Antibody Fv Design Against an MmcQ/YjbR Family Protein

The target is a bacterial DNA-binding protein of the MmcQ/YjbR family. Its binding site is largely helical and mixes hydrophobic with charged side chains. Every structure and binding outcome here comes from computation rather than experiment.

Target: MNLAQLRNYFTTKAGSFEDFPFDETTMVIKIQNKMFALIALEKDPLEISLKCDPYLAESFRTQYKAVSAGYHLNKRHWNSIVLDGSIPNKVVLEMIDHSYQLVFDKLTKKNKAEIEKLIEE

Starting Fv: VH: EVKLEESGAELVRPGASVTLSCAASGYTLAAYLMHWVKQPPVGGLEWIGTLAPANGETAYNQNFKGRATLTADKSSSTAYMELRSLTSEDSAVYYCTRDLWISPNPLLSLILGYWGQGTSVTVSS VL: DIQMTQSPSSLSASLGGKVTITCQSSQDLGIFVGWYQHKPGKGPRLLIHYTVLRGPDIPSRFSGSGSGRDYSFSISNLEPEDTATYYCLQSDDLPLTFGAGTKLELK

Backbone model:
Amino acid sequence: MNLAQLRNYFTTKAGSFEDFPFDETTMVIKIQNKMFALIALEKDPLEISLKCDPYLAESFRTQYKAVSAGYHLNKRHWNSIVLDGSIPNKVVLEMIDHSYQLVFDKLTKKNKAEIEKLIEE
Amino acid sequence: EVKLEESGAELVRPGASVTLSCAASGYTLAAYLMHWVKQPPVGGLEWIGTLAPANGETAYNQNFKGRATLTADKSSSTAYMELRSLTSEDSAVYYCTRDLWISPNPLLSLILGYWGQGTSVTVSS
Amino acid sequence: DIQMTQSPSSLSASLGGKVTITCQSSQDLGIFVGWYQHKPGKGPRLLIHYTVLRGPDIPSRFSGSGSGRDYSFSISNLEPEDTATYYCLQSDDLPLTFGAGTKLELK
Repeated sequence: MNLAQLRNYFTTKAGSFEDFPFDETTMVIKIQNKMFALIALEKDPLEISLKCDPYLAESFRTQYKAVSAGYHLNKRHWNSIVLDGSIPNKVVLEMIDHSYQLVFDKLTKKNKAEIEKLIEE
Repeated sequence: EVKLEESGAELVRPGASVTLSCAASGYTLAAYLMHWVKQPPVGGLEWIGTLAPANGETAYNQNFKGRATLTADKSSSTAYMELRSLTSEDSAVYYCTRDLWISPNPLLSLILGYWGQGTSVTVSS
Repeated sequence: DIQMTQSPSSLSASLGGKVTITCQSSQDLGIFVGWYQHKPGKGPRLLIHYTVLRGPDIPSRFSGSGSGRDYSFSISNLEPEDTATYYCLQSDDLPLTFGAGTKLELK
């Protein structure tokens, strides 16, 4: 999975937008003011960091060598994923969806409703 | 609170069609996939299909392809399943179930998160 | 279609005990297994998704595990309201397919 495919998929996550809060090479994807994905643009293969439930994170790390604990972020809630083709694209998209949903679930009821209405039109 | 209220029991003739409704409240219908599941009187559960209400995209179980049509009306927050050419094998309880997560794609994130109470359909000669 | 072979078909267990239900699939599923509880006259209830994640408001006494083709679901500290039929579901490939179900009765 390449950067163009990732960017295209992020456009399907309602209320998401790109930002560069740290440097020029770490692309951060946010909903509201909360990040759910970080992409290391200068790495080849690409590396993406995603939020994950701690139990599911251990399952992924056991199943996939390309998945490791996110360092310099909250290690319990972040995975780093090397996009080297060893993880099926469907699984990567589901990891993105999971990270998005974890952040979405912590939004206020008002902000959840706003995002849901964006999907409506 | 997410609620799915399904239409009432149906008694229909073989060869007829039936349209079942699923009224959604407590969330925005368009934001989540809607799935439909069959439970025959004997046996387990069978997935019928999935609808993305935002854009009308669908995925169907081949066992129902050509006989089932999934639709939604965003203005009434109601999903529908039409089942055509009914036989006695279609006598069952039918459930609507909302996906757990926001998803615009009926091929991803298929988690049957919230369920209606079911609609009983009886096909009798 | 992916076949889900669920066992046992029925079991009886004591209050406060533990039960384990299994599903074996006809191909590798990765994380794409869910577990559902169904009681007569009600809609099914999501218990577990993605093999290990509890659904909303599901107590920690419900748990799931597995990988490859072998998946397990357990209920600990059994309560009378756990009397129900339990189904596994694979969501790795379409059509979605359920196991045949396990009827659990509490004594």

Binder residues are marked VH or VL and numbered sequentially along each chain; unmarked residues belong to the target. Initially, CDR-H1 lies against E116, I119 and E120, CDR-H3 spans Y9, F104 and the helix from K90 to Q101, and VL covers L56, F60, K90 and E94. The starting Fv serves as the current lead.

What is modeled first is VH Y27R + VH Y32N + VH L108F, and it appears to impair binding severely. VH R27 forms a salt bridge with E116, which the tyrosine only grazed, while VH F108 trades K90 for E94 and D97. However, the shorter VH N32 loses the tyrosine's hydrogen bond and packing with E116, and VH T28 loses its hydrogen bonds there too. One salt bridge probably cannot replace that network.

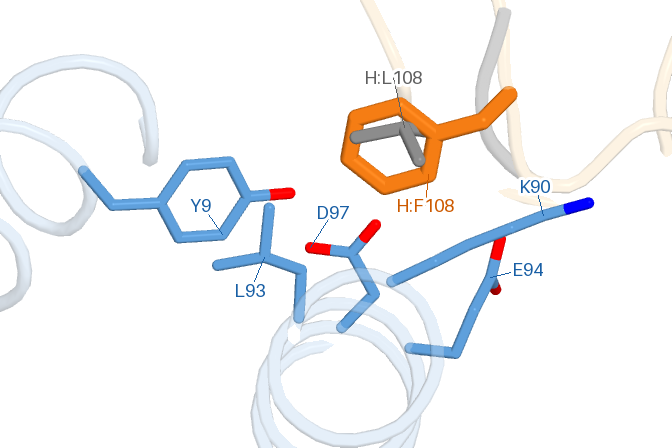
VH L108F is shown near Y9, K90, L93, E94 and D97, with the old side chain gray, the new one orange and target residues blue. Each close-up shows one of several predicted models, with close polar atoms joined by dashes; the text goes by what most predictions agree on, which may be fewer bonds.

Looking at VH T28A + VH L107P + VL L53W, the predicted binding verdict is neutral. VH A28 gives up a hydrogen bond to E116 and packing on E120 but retains the backbone bond. VH P107 loses only a marginal touch on K90. In CDR-L2, the larger VL W53 keeps D53 and L56 and reaches H98, possibly offsetting these losses.

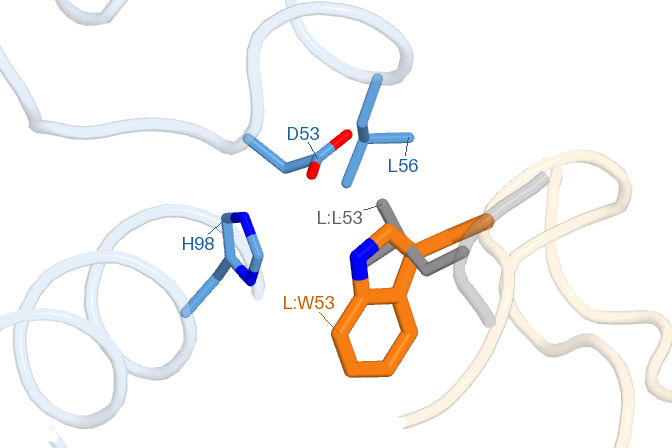
VL L53W is shown with D53, L56 and H98.

Our model suggests that VH L100G + VL G30L + VL F32L scarcely affects recognition of the target. VH position 100 only brushes Q101 with either residue. In CDR-L1, VL L32 keeps E94 but releases V91, which VL L30 now covers, so the hydrophobic contact seems simply to change hands.

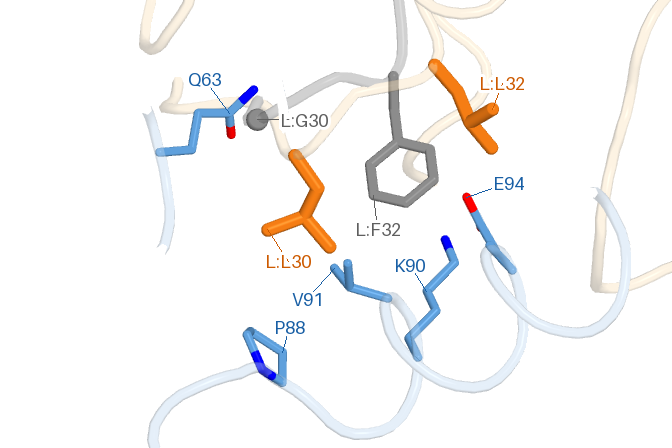
VL G30L + VL F32L is shown with K90, V91 and E94.

With VH A31L + VL Y50S, the binder is predicted to bind much less strongly. Serine is too short to reproduce the packing of VL Y50 on L56 and E94, or its hydrogen bond to E94. VH L31 touches E116 and I119 as alanine did, but VH Y32 and the VH T28 backbone lose hydrogen bonds to E116, as though extra bulk displaces the loop. Either replacement could be responsible.

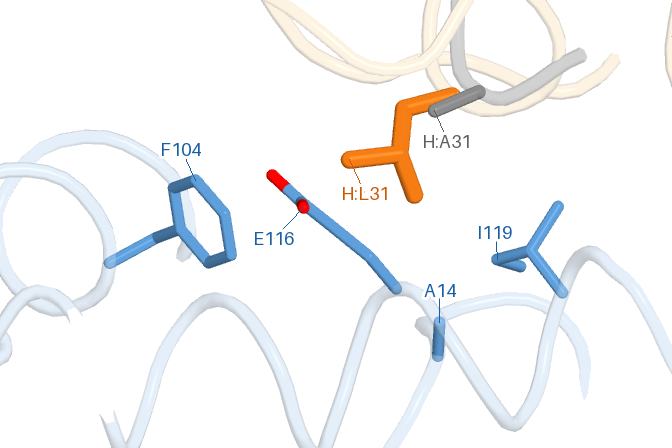
VH A31L is shown with F104, E116 and I119.

Scoring VH Y27H + VH A31K suggests far poorer binding. No reliable pose emerges, so new contacts cannot be read. VH Y27 was peripheral, whereas VH A31 sat against E116 and I119, where a long, charged lysine may fit badly.

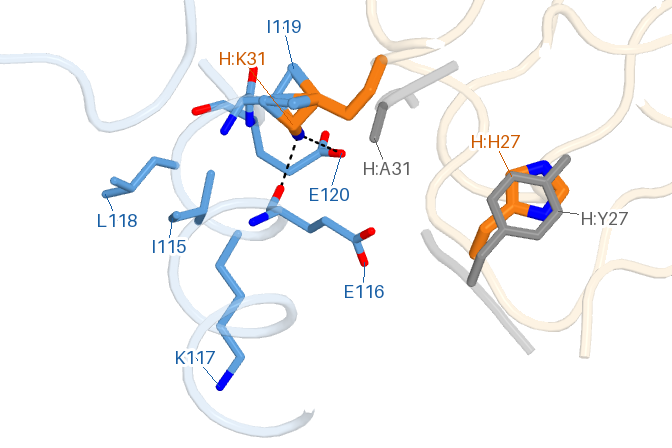
VH Y27H + VH A31K is shown near E116, I119 and E120.

The next candidate models VL V52I + VL D92L + VL L94Y, and it appears to enhance binding. VL I52 packs on Y55 and L56 as valine did, VL L92 retains the backbone hydrogen bond to K90, and VL position 94 still makes no stable contact. These contacts do not explain the gain, although elsewhere VH I102 adds Y100 and E116, and VL F32 adds K90. This candidate becomes the current lead, carrying all three replacements forward.

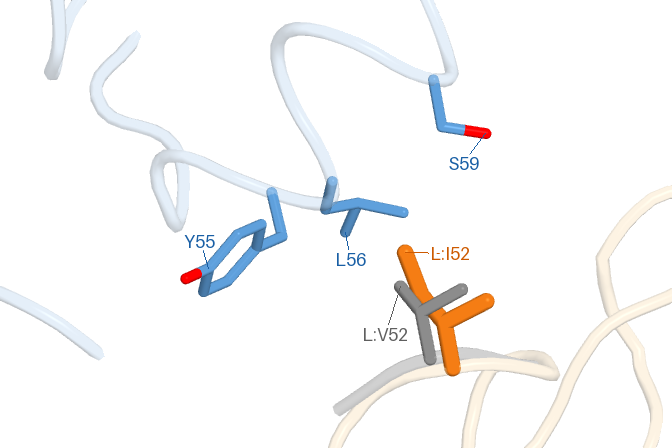
VL V52I is shown with Y55, L56 and S59.

For VH Y32F + VH L107I + VL F32K, the computed binding verdict is neutral. VH F32 still packs on E116 but lacks the hydroxyl to bond with it, and VH I107 remains marginal. VL K32 exchanges aromatic packing on K90, V91 and E94 for a salt bridge to E94. That acid loses hydrogen bonds from VL Y50 and the VH S109 backbone, so gains and losses may cancel.

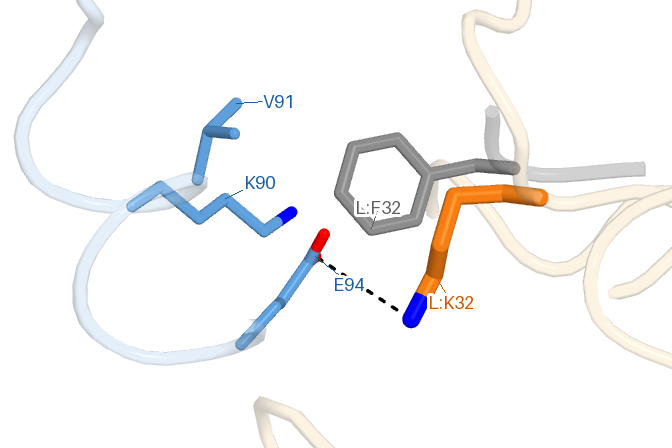
VL F32K is shown with K90, V91 and E94.

Our model suggests that VH L107A + VL F32M + VL Y50F leaves recognition about the same. VH A107 remains at the fringe of K90, VL M32 keeps only E94, and VL F50 loses its hold on E94, merely brushing L56 and H98. The hydroxyl of VL Y50 thus seems dispensable in this combination.

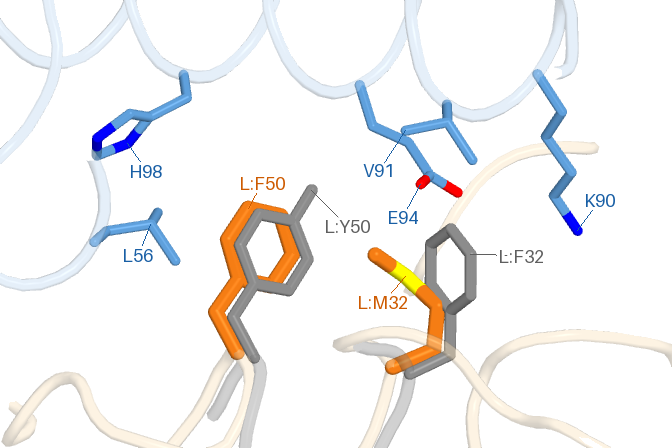
VL F32M + VL Y50F is shown with L56, K90, V91, E94 and H98.

Edited by VH W101L + VH L107W, the binder is expected to bind about as strongly. Tryptophan at VH position 101 covered D97, H98 and Q101; leucine reaches only Q101, though VL Y50 picks up H98. Despite its size, VH W107 hardly meets K90, suggesting that this CDR-H3 position lies mostly outside the interface.

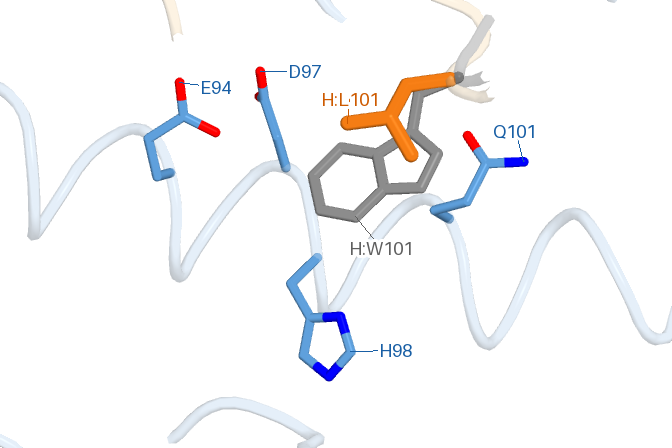
VH W101L is shown with E94, D97, H98 and Q101.

Scoring VH Y32F + VH S103T suggests poorer binding. The ring again stays on E116 without its hydrogen bond, while VH T103 gains only a glancing contact with K13. Since VH Y32F was tolerated earlier, either other replacements compensated then or the branched threonine is unfavorable here.

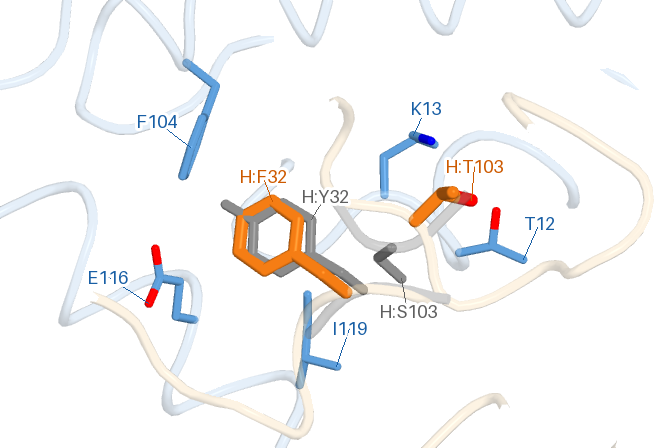
VH Y32F + VH S103T is shown with K13 and E116.

Here the modeled change is VH L107E + VL L53F, and it appears to impair binding greatly. VH E107 forms no salt bridge with nearby K90, and VL F53 meets D53 and L56 as leucine did. Elsewhere, VL F32 loses K90 and V91, and VL Y50 loses packing on E94. Because tryptophan was tolerated at VL position 53, suspicion falls on the new negative charge, perhaps repelled by E94 and D97.

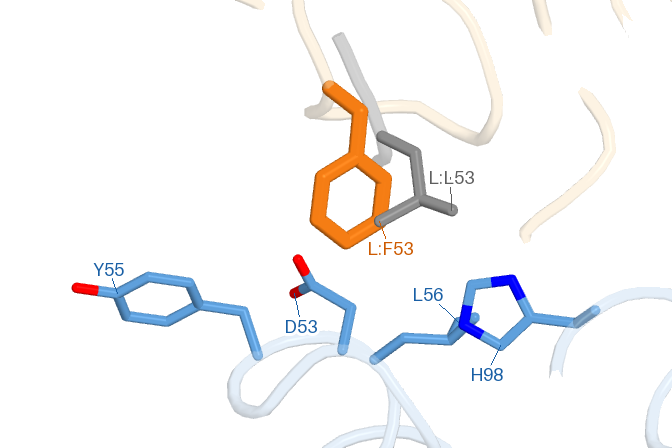
VL L53F is shown with D53, Y55, L56 and H98.

Looking at VH D99N + VL S91R, the predicted binding verdict is favorable. In CDR-L3, serine only skimmed K90, whereas the long VL R91 reaches E94 and forms a salt bridge. VH position 99 makes no lasting contact either way, but removing its charge may suit this acidic helix or adjust CDR-H3, where VH P104 now packs on Y9 and T12. Their separate contributions are unknown, and both replacements pass into the current lead.

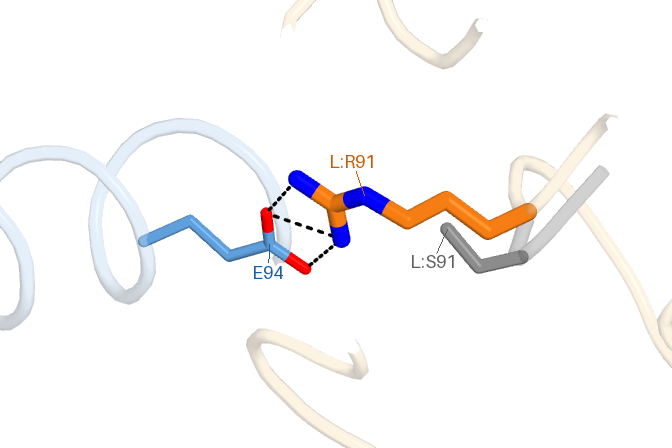
VL S91R is shown with E94.

Our model suggests that VH A31R + VH I102K strongly hinders recognition, leaving no trustworthy pose. VH I102 had nestled against Y100, F104 and I119, with VH A31 also on I119. Placing two long, charged side chains at this hydrophobic patch is probably costly.

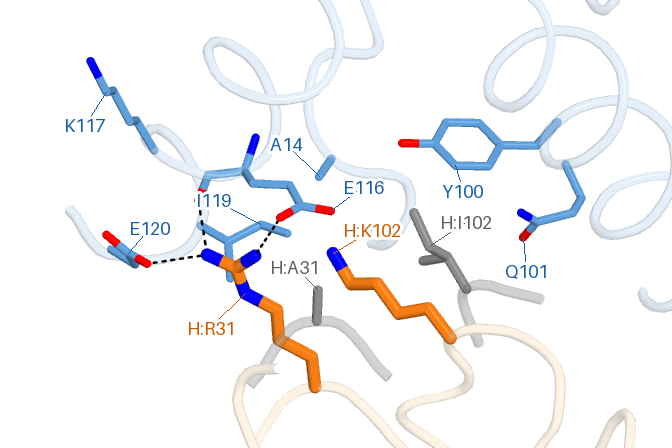
VH A31R + VH I102K is shown near Y100, E116 and I119.

With VH A31L + VH Y32L, the binder is predicted to bind less strongly. VH L31 reaches the same partners as alanine, while VH L32 loses both packing and hydrogen bonding with E116. As in the earlier VH A31L candidate, VH T28 loses its backbone bond to E116 and VH A30 leaves E120, again suggesting crowding.

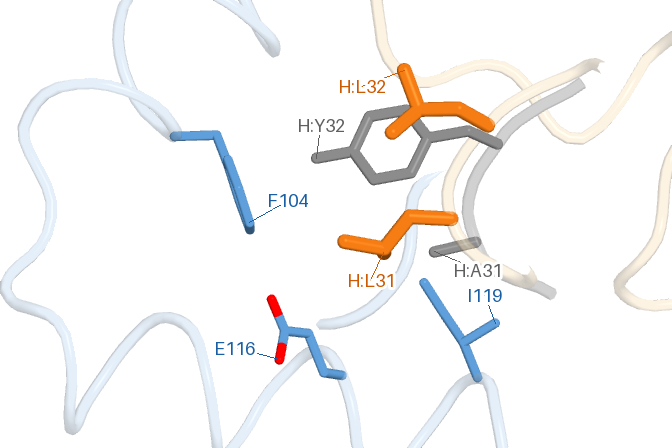
VH A31L + VH Y32L is shown with F104, E116 and I119.

The best design is therefore the current lead, VH D99N + VL V52I + VL S91R + VL D92L + VL L94Y, with a confidently modeled interface and predicted binding far better than at the start.

Final Fv: VH: EVKLEESGAELVRPGASVTLSCAASGYTLAAYLMHWVKQPPVGGLEWIGTLAPANGETAYNQNFKGRATLTADKSSSTAYMELRSLTSEDSAVYYCTRNLWISPNPLLSLILGYWGQGTSVTVSS VL: DIQMTQSPSSLSASLGGKVTITCQSSQDLGIFVGWYQHKPGKGPRLLIHYTILRGPDIPSRFSGSGSGRDYSFSISNLEPEDTATYYCLQRLDYPLTFGAGTKLELK

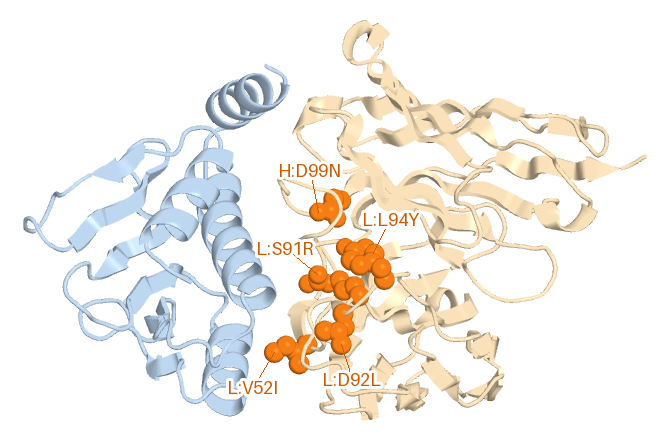
The final complex is shown with the target pale blue, the binder pale orange and the replaced side chains as orange spheres.

For this target, the predictions favor a compact CDR-H1 against E116, with a small residue at VH 31, an aromatic at VH 32, preferably tyrosine, and a backbone hydrogen bond from VH 28. They favor hydrophobic VH I102 against Y100, F104 and I119, with VH P104 and VH L108 covering Y9. Around E94 and D97, they favor hydrogen bonding from VH S109, a ring at VL 50, and VL R91 together with neutral VH N99. Nonpolar VL I31 and VL I52 suit F60 and L56, while VL F32 and VH W101 tolerate some variation. Although no replacement was tested alone, the predictions argue against bulk at VH 31, positive charge at VH 31 or VH 102, an acid at VH 107, and removing the rings at VH 32 or VL 50.